Scientist: The target is the mitochondrial single-stranded DNA-binding protein of Lepeophtheirus salmonis, with this sequence: MLPIATTTALGRSLLRNTTNWIKNGSVCYSDFSEEKKQNYERCLNEVTLLGRVGVHPQLRGSDERPCVTFSLATDQNFKNSSTNKFTTYTDWHNIAVFKEGLRQSVYEGIEKGQRALVKGRIRYSTIEDKSGVTRNMVSIIADQVISFK

The starting minibinder is: SVEEEVARMSAEELKAAINEVADVIEEKYEELKNSPSEKVRRAALNLMQKAELARTFLKITKYLGEDPEEEYRQILLMLVRGYNRLIALNNQ

Structure prediction before any mutation:
């Protein structure tokens, strides 16, 4: 019987020509934790944003720490219970990408106006301008980005 | 082709396919996370993370008012292509 279509298996059918023969090395890798320097306390810092790209990605940072940055807008609607009116607030997020491979993917693949899904972490920092004025910055350090054309 | 098959899928088919491919990717990650190849371990983790983010996208789209079919197609193709690259890499 040639036509064997099941709706519940469509995703798996896209993968049918692959094999699964990887040999599992049984060596436990935890002994390489002789990098015993810094993992005494675990924290969670995770942000996921779905929004629109506001500016074309820009190359920033130094040769020693290159990064790619862009802005991401998210909207939030509030209903005023007294008037039943909706007010839309837009928050602008500074997205910074340091991860090798992802920087290039973002720089070449993301354009102003595209919808993007970003997962990363919040980072607080300060910047001092040439006048000596200290400014606080909040950035999202992206670990993953999916953009939509 | 994969692209042609994905182009013909309905929104419900796309969502189902994304979940199914993500399941396969997670299974493969459990197999490959202990590979002797650092390159394979890194690729498997990156793809598994993309699969998790894809599931997150599916969860939040119910609040968007309609199914974003084109985004679903792009996510599905990204996962399928990533999986095929991972298998090819692992076979070297």
């Amino acid at each position: 019987m040639l036509p064997i279509a099941t709706t519940t298996a469509l995703g798996r059918s896209l993968l049918r020509n692959t094999t699964n023969w990887i040999k599992n090395g049984s060596v436990c890798y935890s002994d390489f934790s002789e990098e015993k320097k810094q993992n005494y306390e675990r924290c969670l810092n995770e942000v996921t944003l779905l929004g629109r790209v506001g500016v074309h990605p820009q190359l920033r940072g130094s040769d020693e720490r290159p990064c790619v940055t862009f802005s991401l807008a998210t909207d939030q609607n509030f209903k005023n219970s007294s008037t039943n009116k909706f007010t839309t607030y837009t928050d602008w997020h500074n997205i910074a990408v340091f991860k090798e491979g992802l920087r290039q993917s973002v720089y070449e693949g993301i354009e102003k106006g595209q919808r993007a899904l970003v997962k990363g972490r919040i980072r607080y920092s300060t910047i001092e301008d040439k006048s000596g004025v200290t400014r606080n910055m909040v950035s999202i350090i992206a670990d993953q980005v999916i953009s939509f054309k | 082709s994969v692209e042609e098959e994905v182009a013909r899928m309905s929104a419900e088919e796309l969502k189902a396919a994304i979940n199914e491919v993500a399941d396969v990717i997670e299974e493969k990650y459990e197999e490959l996370k202990n590979s002797p190849s650092e390159k394979v371990r890194r690729a498997a983790l990156n793809l598994m993370q993309k699969a998790e983010l894809a599931r997150t996208f599916l969860k939040i789209t119910k609040y968007l008012g309609e199914d974003p079919e084109e985004e679903y197609r792009q996510i599905l193709l990204m996962l399928v292509r990533g999986y095929n690259r991972l298998i090819a890499l692992n076979n070297q």

All structures and binding outcomes here are computed predictions, not measurements.

For the first candidate, is the L53Y version predicted to be a better binder than the starting design?

Colleague: No, a poorer one. The binder's L53, in helix 3, nestles among the target's strand residues L117, K119, Q144 and I146. With tyrosine, the binder cannot be placed reliably, perhaps because the larger ring does not fit that space.

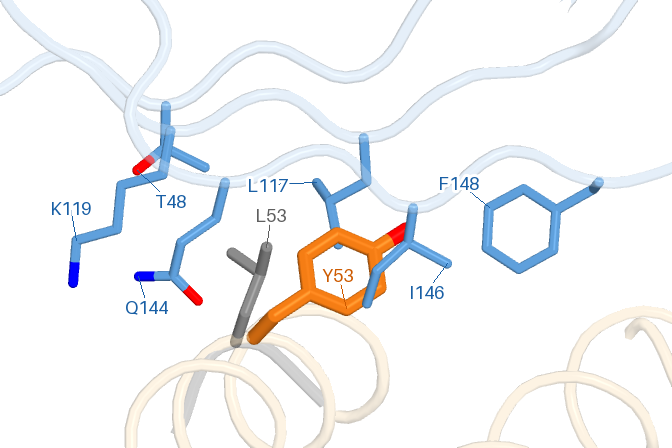
L53Y overlaid on the earlier pose near target L117, K119, Q144 and I146, with the old side chain gray, the new one orange and target residues blue. Here and below, any dashes link polar atoms that lie close in one sampled model; the discussion ignores those that don't recur across predictions.

Scientist: Does L32P with E71R enhance predicted binding?

Colleague: No, it reduces it, and the pose becomes uncertain. The binder's L32 has no lasting target contact, but proline could disrupt helix 2. Its E71, in helix 4, rests against target F148, and arginine would put a positive charge near target R115. Either substitution could be responsible.

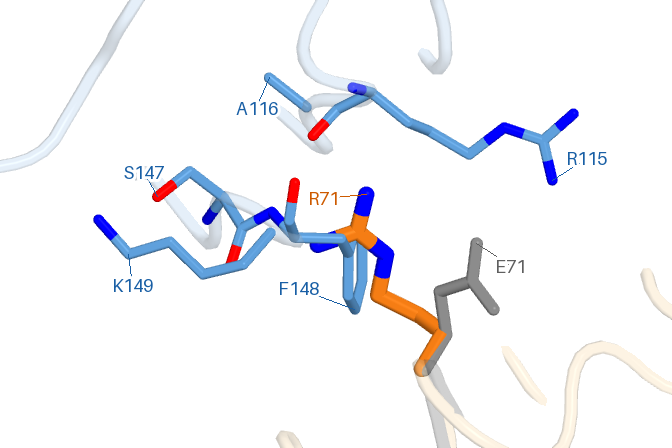
E71R overlaid on the earlier pose near target R115, F148 and K149.

Scientist: Is I75A with Y83D likely to strengthen binding?

Colleague: No, the pair probably weakens it. In the binder's helix 4, I75 meets target F148 and Y83 meets target L15. No dependable pose emerges once they are replaced. Shrinking one side chain and charging the other plausibly strips cover from both hydrophobic spots.

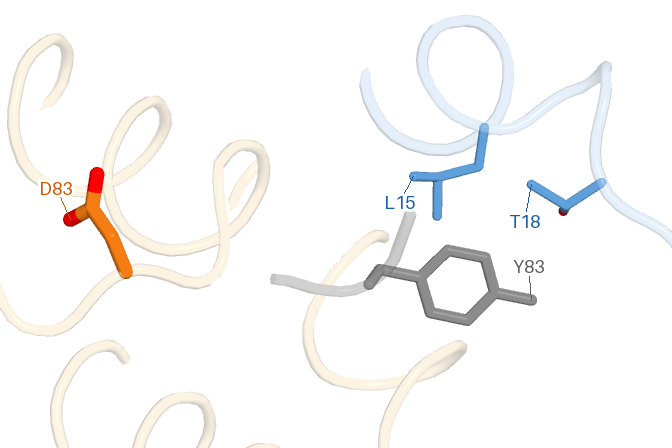
Y83D overlaid on the earlier pose near target L15 and T18.

Scientist: Is T56S bad news for predicted binding?

Colleague: Neither good nor bad. The binder's T56, in helix 3, only grazes target T48, and serine keeps no consistent contact. The pose shifts and binder V6 reaches target L14, but the threonine's methyl group seems to matter little. The starting design stays.

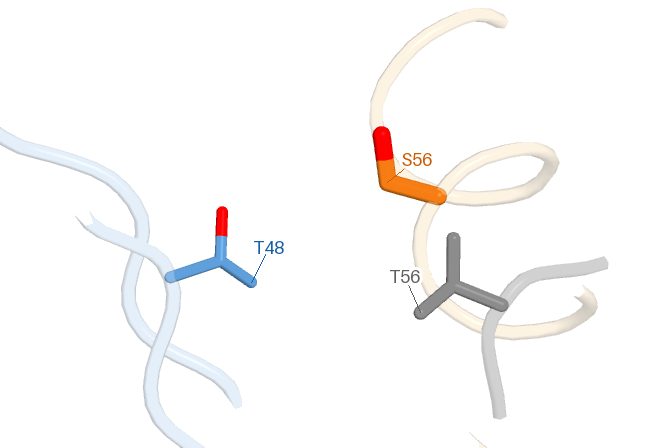
T56S beside target T48.

Scientist: True or false: Q49L would cost the binder some predicted binding.

Colleague: True. The binder's Q49, in helix 3, lies against target Q144, with target K99 nearby. Leucine leaves the placement unresolved, possibly because it has no polar group to offer these neighbours.

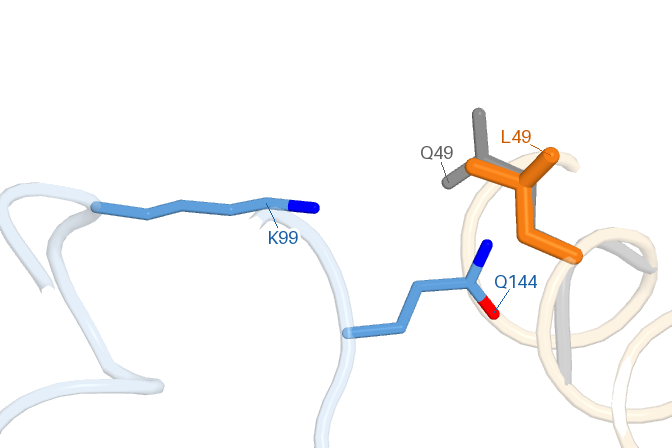
Q49L overlaid on the earlier pose near target K99 and Q144.

Scientist: Do E71P and Y83E make a better binder in the predictions?

Colleague: No, a poorer one, without a trustworthy pose. The original residues touch target F148 and L15, respectively. Proline may distort the binder's helix 4, while glutamate is an unpromising partner for leucine. Their effects cannot be separated.

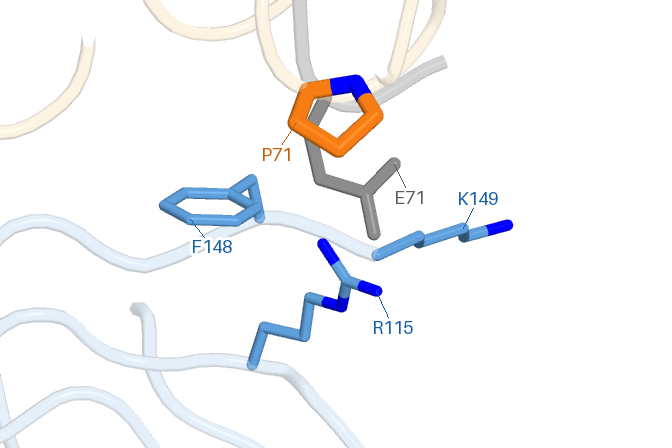
E71P near target R115, F148 and K149.

Scientist: Does L53Y combined with I87N enhance modelled binding?

Colleague: No, it reduces it, and the docking is again uncertain. The binder's I87, in helix 4, only brushes target T19. Since L53Y alone already unsettles the fit around target L117 and I146, this says little about asparagine.

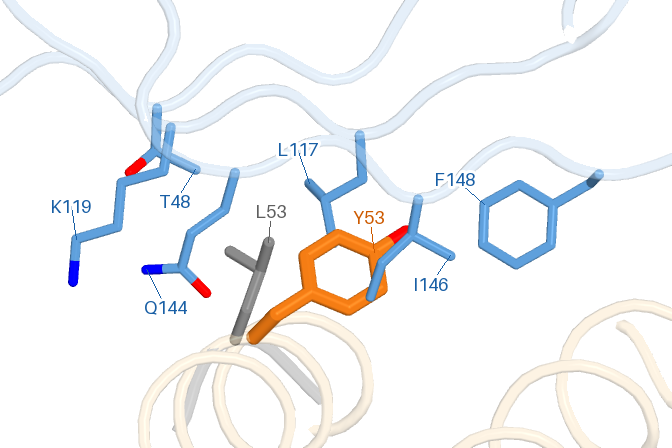
L53Y from this pair, overlaid on the earlier pose near target L117, K119, Q144 and I146.

Scientist: Is N46Q likely to strengthen binding?

Colleague: No, it is probably neutral. The binder's N46, in helix 3, just reaches target K99. The longer glutamine gives no reliable pose, so the tie is doubtful and has no clear structural explanation. The starting design remains the best design so far.

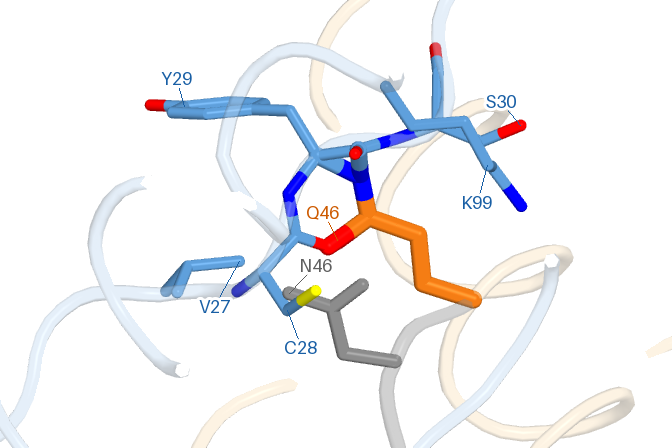
N46Q near target V27, C28, Y29, S30 and K99.

Scientist: Is Q49E bad news for predicted binding?

Colleague: No, it's good news, and it is carried forward. Glutamate keeps the contact with target Q144, adds a hydrogen bond to it and forms a salt bridge with target K99. Binder N46 and K50 also gain hydrogen bonds to Q144. A negative charge on a side chain of glutamine's length apparently suits this polar patch, where leucine fared worse.

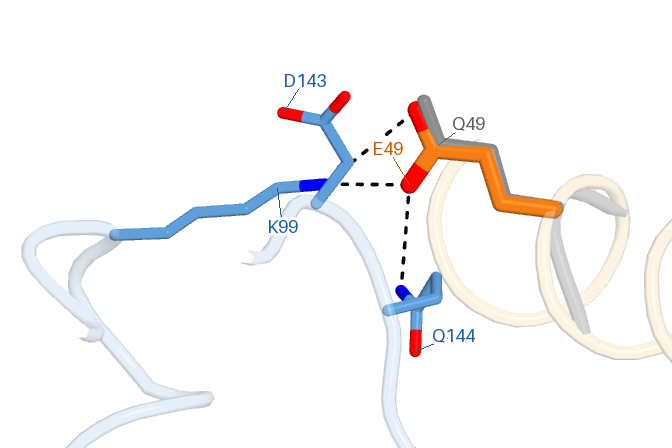
Q49E near target K99, D143 and Q144, with the old binder overlaid on the new pose.

Scientist: True or false: adding E5R and N34H would cost some predicted binding.

Colleague: False; it gains, and both are kept. In the binder's helix 1, R5 lies against target L14 as glutamate did, and also hydrogen-bonds to target S13. Binder position 34, in a loop, has no regular target contact before or after. Elsewhere, binder E66 gains a salt bridge with target R115. Arginine's long, hydrogen-bonding side chain is a plausible contributor, though it is not tried alone.

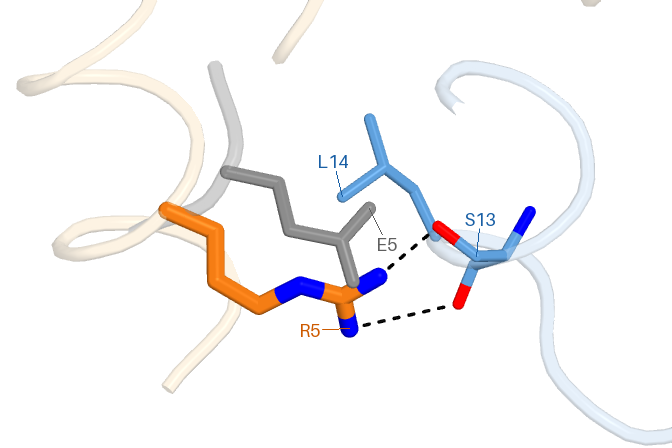
E5R beside target S13 and L14.

Scientist: With P36A and L76V, is the binder predicted to beat the best design so far?

Colleague: Yes, it's the better binder, so both stay. Binder loop position 36 makes no persistent target contact either way. In helix 4, L76 sits against target L14, whereas the smaller valine scarcely reaches it. The contacts do not explain the gain.

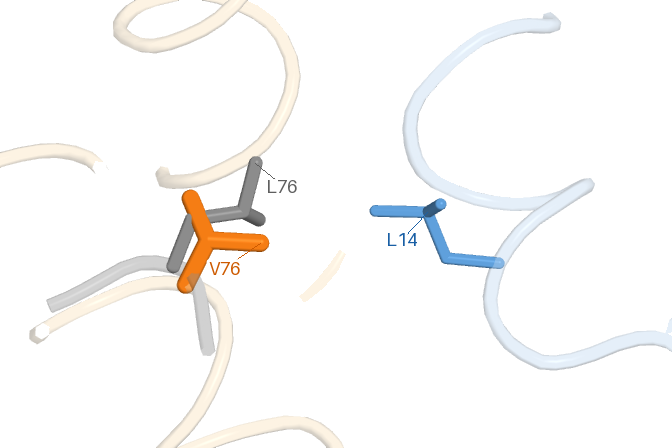
L76V beside target L14.

Scientist: Does K28R with E66Q enhance computed binding?

Colleague: No, it reduces it. In the binder's helix 2, R28 reaches target W21, a contact lysine lacked, and binder N84 now meets target R16. But the neutral Q66, in a loop, loses the salt bridge to target R115, and binder E20 loses a hydrogen bond to the backbone of target R12. Those losses may outweigh the added packing.

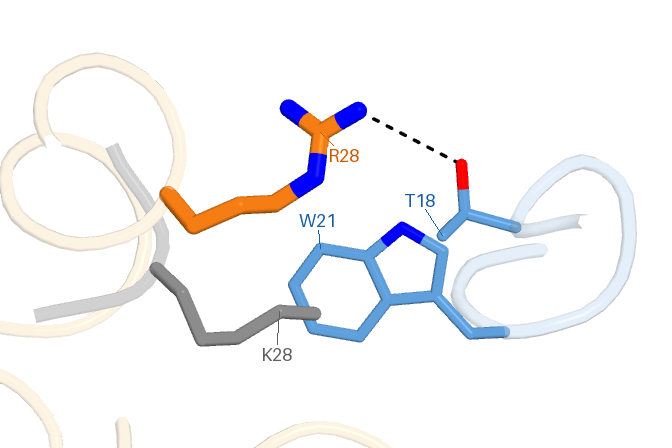
K28R near target T18 and W21.

Scientist: Is E49D with L53Q likely to strengthen binding?

Colleague: No, it probably weakens it greatly, and no credible pose remains. Aspartate keeps the charge but may be too short to engage target K99 and Q144 as glutamate does. Glutamine puts a polar group where leucine meets target L117 and I146. Either could do the damage.

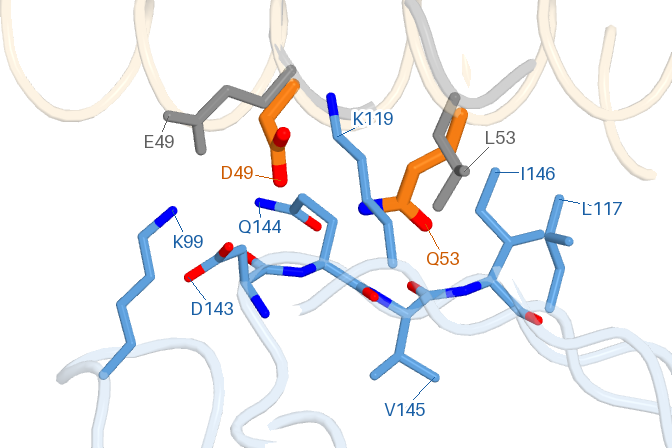
L53Q and E49D overlaid on the earlier pose near target K99, L117, Q144 and I146.

Scientist: Is E49Q with V76M bad news for predicted binding?

Colleague: Yes, it's bad news. Binder Q49 still touches target Q144 but no longer hydrogen-bonds to it, and the salt bridge with target K99 becomes a hydrogen bond. Binder M76 restores packing against target L14, while binder V6 and M9 lose theirs. The drop fits the earlier benefit of Q49E, though methionine may contribute.

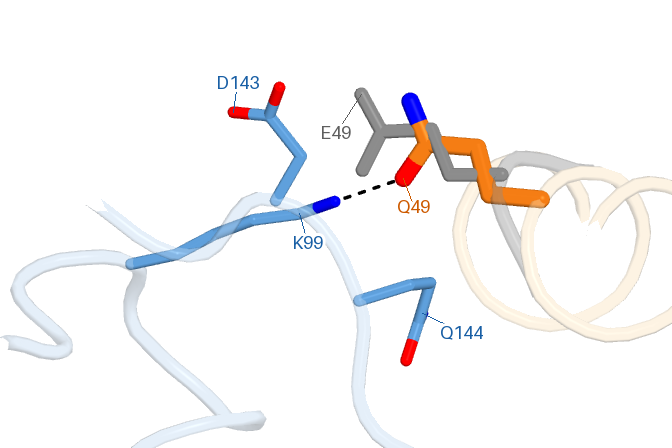
E49Q near target K99, D143 and Q144.

Scientist: True or false: L53E with I60V would cost some predicted binding.

Colleague: True, a great deal. Binder E53 still meets target Q144 and I146 but lets go of L117 and K119. Binder V60, in a loop, sits more firmly against target L50 and L117 than isoleucine did, and binder T56 gains contacts with L117 and Q144. However, binder E20 and N46 lose hydrogen bonds, and E49 loses its packing against Q144. A charge in leucine's partly hydrophobic site is the likelier cause, but it is not isolated.

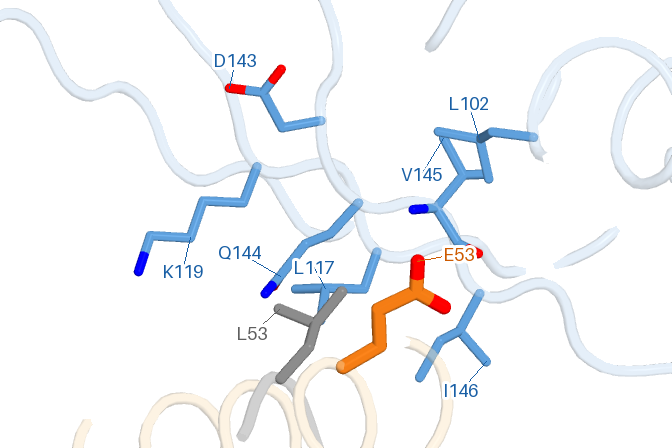
L53E near target L117, K119, Q144 and I146.

Scientist: Do N46H and Q74Y give a better predicted binder?

Colleague: No, a far poorer one. Binder H46 loses asparagine's hydrogen bond to target Q144. In helix 4, Y74 keeps contact with target F148, adds I146, and moves its backbone hydrogen bond from target K149 to S147. Binder K50 also loses its hold on Q144, and binder E20 its bond to the backbone of target T8. The extra aromatic packing apparently cannot offset the disturbed polar network.

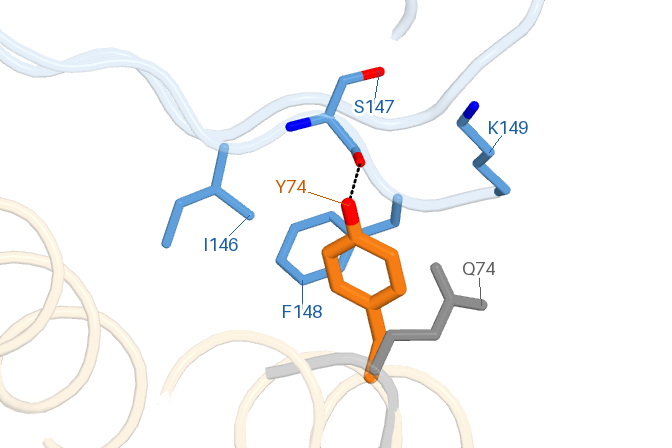
Q74Y near target I146, S147, F148 and K149.

Scientist: Does F57Y with T61P enhance predicted binding?

Colleague: Yes, it enhances it, and both are carried forward. In the binder's helix 3, tyrosine meets the same target residues as phenylalanine: L50, L117 and F148. Binder loop position 61 stays without a regular contact, though proline might stiffen the loop. The contacts leave the gain unexplained. Binder M9 even loses target L14, and binder E66 loses its salt bridge to target R115, so that bridge seems dispensable.

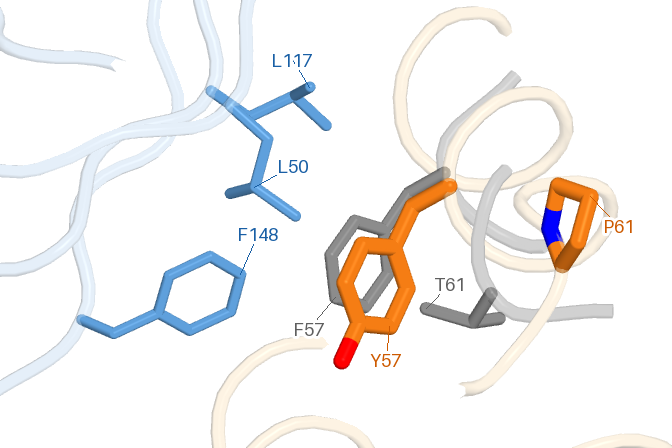
F57Y and T61P with target L50, L117 and F148.

Scientist: Is D23E with K50P likely to strengthen binding?

Colleague: No, it probably weakens it severely, leaving the pose undetermined. The binder's D23, in helix 2, only skims target R12, and glutamate is a mild change. Its K50 rests against target Q144 and hydrogen-bonds to that residue and to the backbone of target V145. Proline cannot make those bonds and may kink helix 3, making it the stronger suspect.

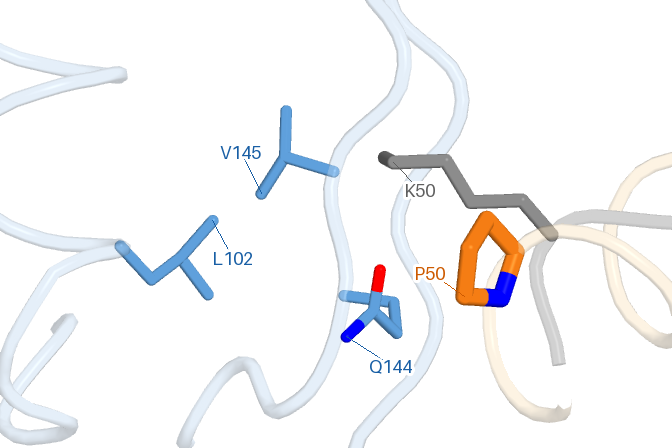
K50P near target L102, Q144 and V145.

Scientist: Which design is best overall?

Colleague: The one carrying E5R, N34H, P36A, Q49E, F57Y, T61P and L76V. It is predicted to bind far better than the start, with a confidently modelled interface. Its sequence is: SVEERVARMSAEELKAAINEVADVIEEKYEELKHSASEKVRRAALNLMEKAELARTYLKIPKYLGEDPEEEYRQIVLMLVRGYNRLIALNNQ

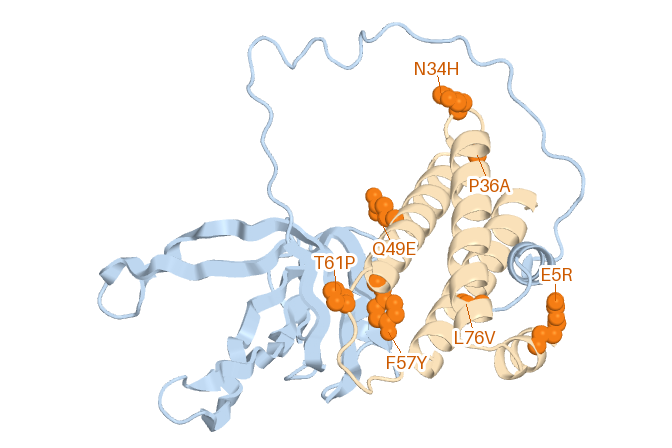
The whole final complex, with the target pale blue, the binder pale orange and side chains that differ from the start shown as orange spheres.

Scientist: What does this target want from a binder?

Colleague: The predictions favor hydrophobic cover of its strands, bordered by polar contacts. Leucine at binder position 53 fits against target L117 and I146, and an aromatic ring at 57 meets target L50, L117 and F148. Binder I60, I75 and M78 extend that cover. The best isolated evidence is for glutamate at binder position 49, pairing with target K99 and joining binder N46 and K50 around target Q144. At the edge, binder E71 pairs with target R115, and binder Q74 bonds to the backbone of target K149.

Along the target's helix, the models place hydrophobic binder residues V6, M9, V24, V80 and Y83 against the leucines L10, L14 and L15. Binder R5 hydrogen-bonds to target S13, binder E20 holds the helix backbone, and binder E27 pairs with target R12. Most of those positions are never varied.

The predictions argue against tyrosine at binder position 53 and leucine at 49. More tentatively, because the substitutions come in pairs, they disfavor polar or charged residues at 53, acids at 83, prolines within the binder's helices, and extra packing that comes at the expense of the hydrogen bonds around target Q144.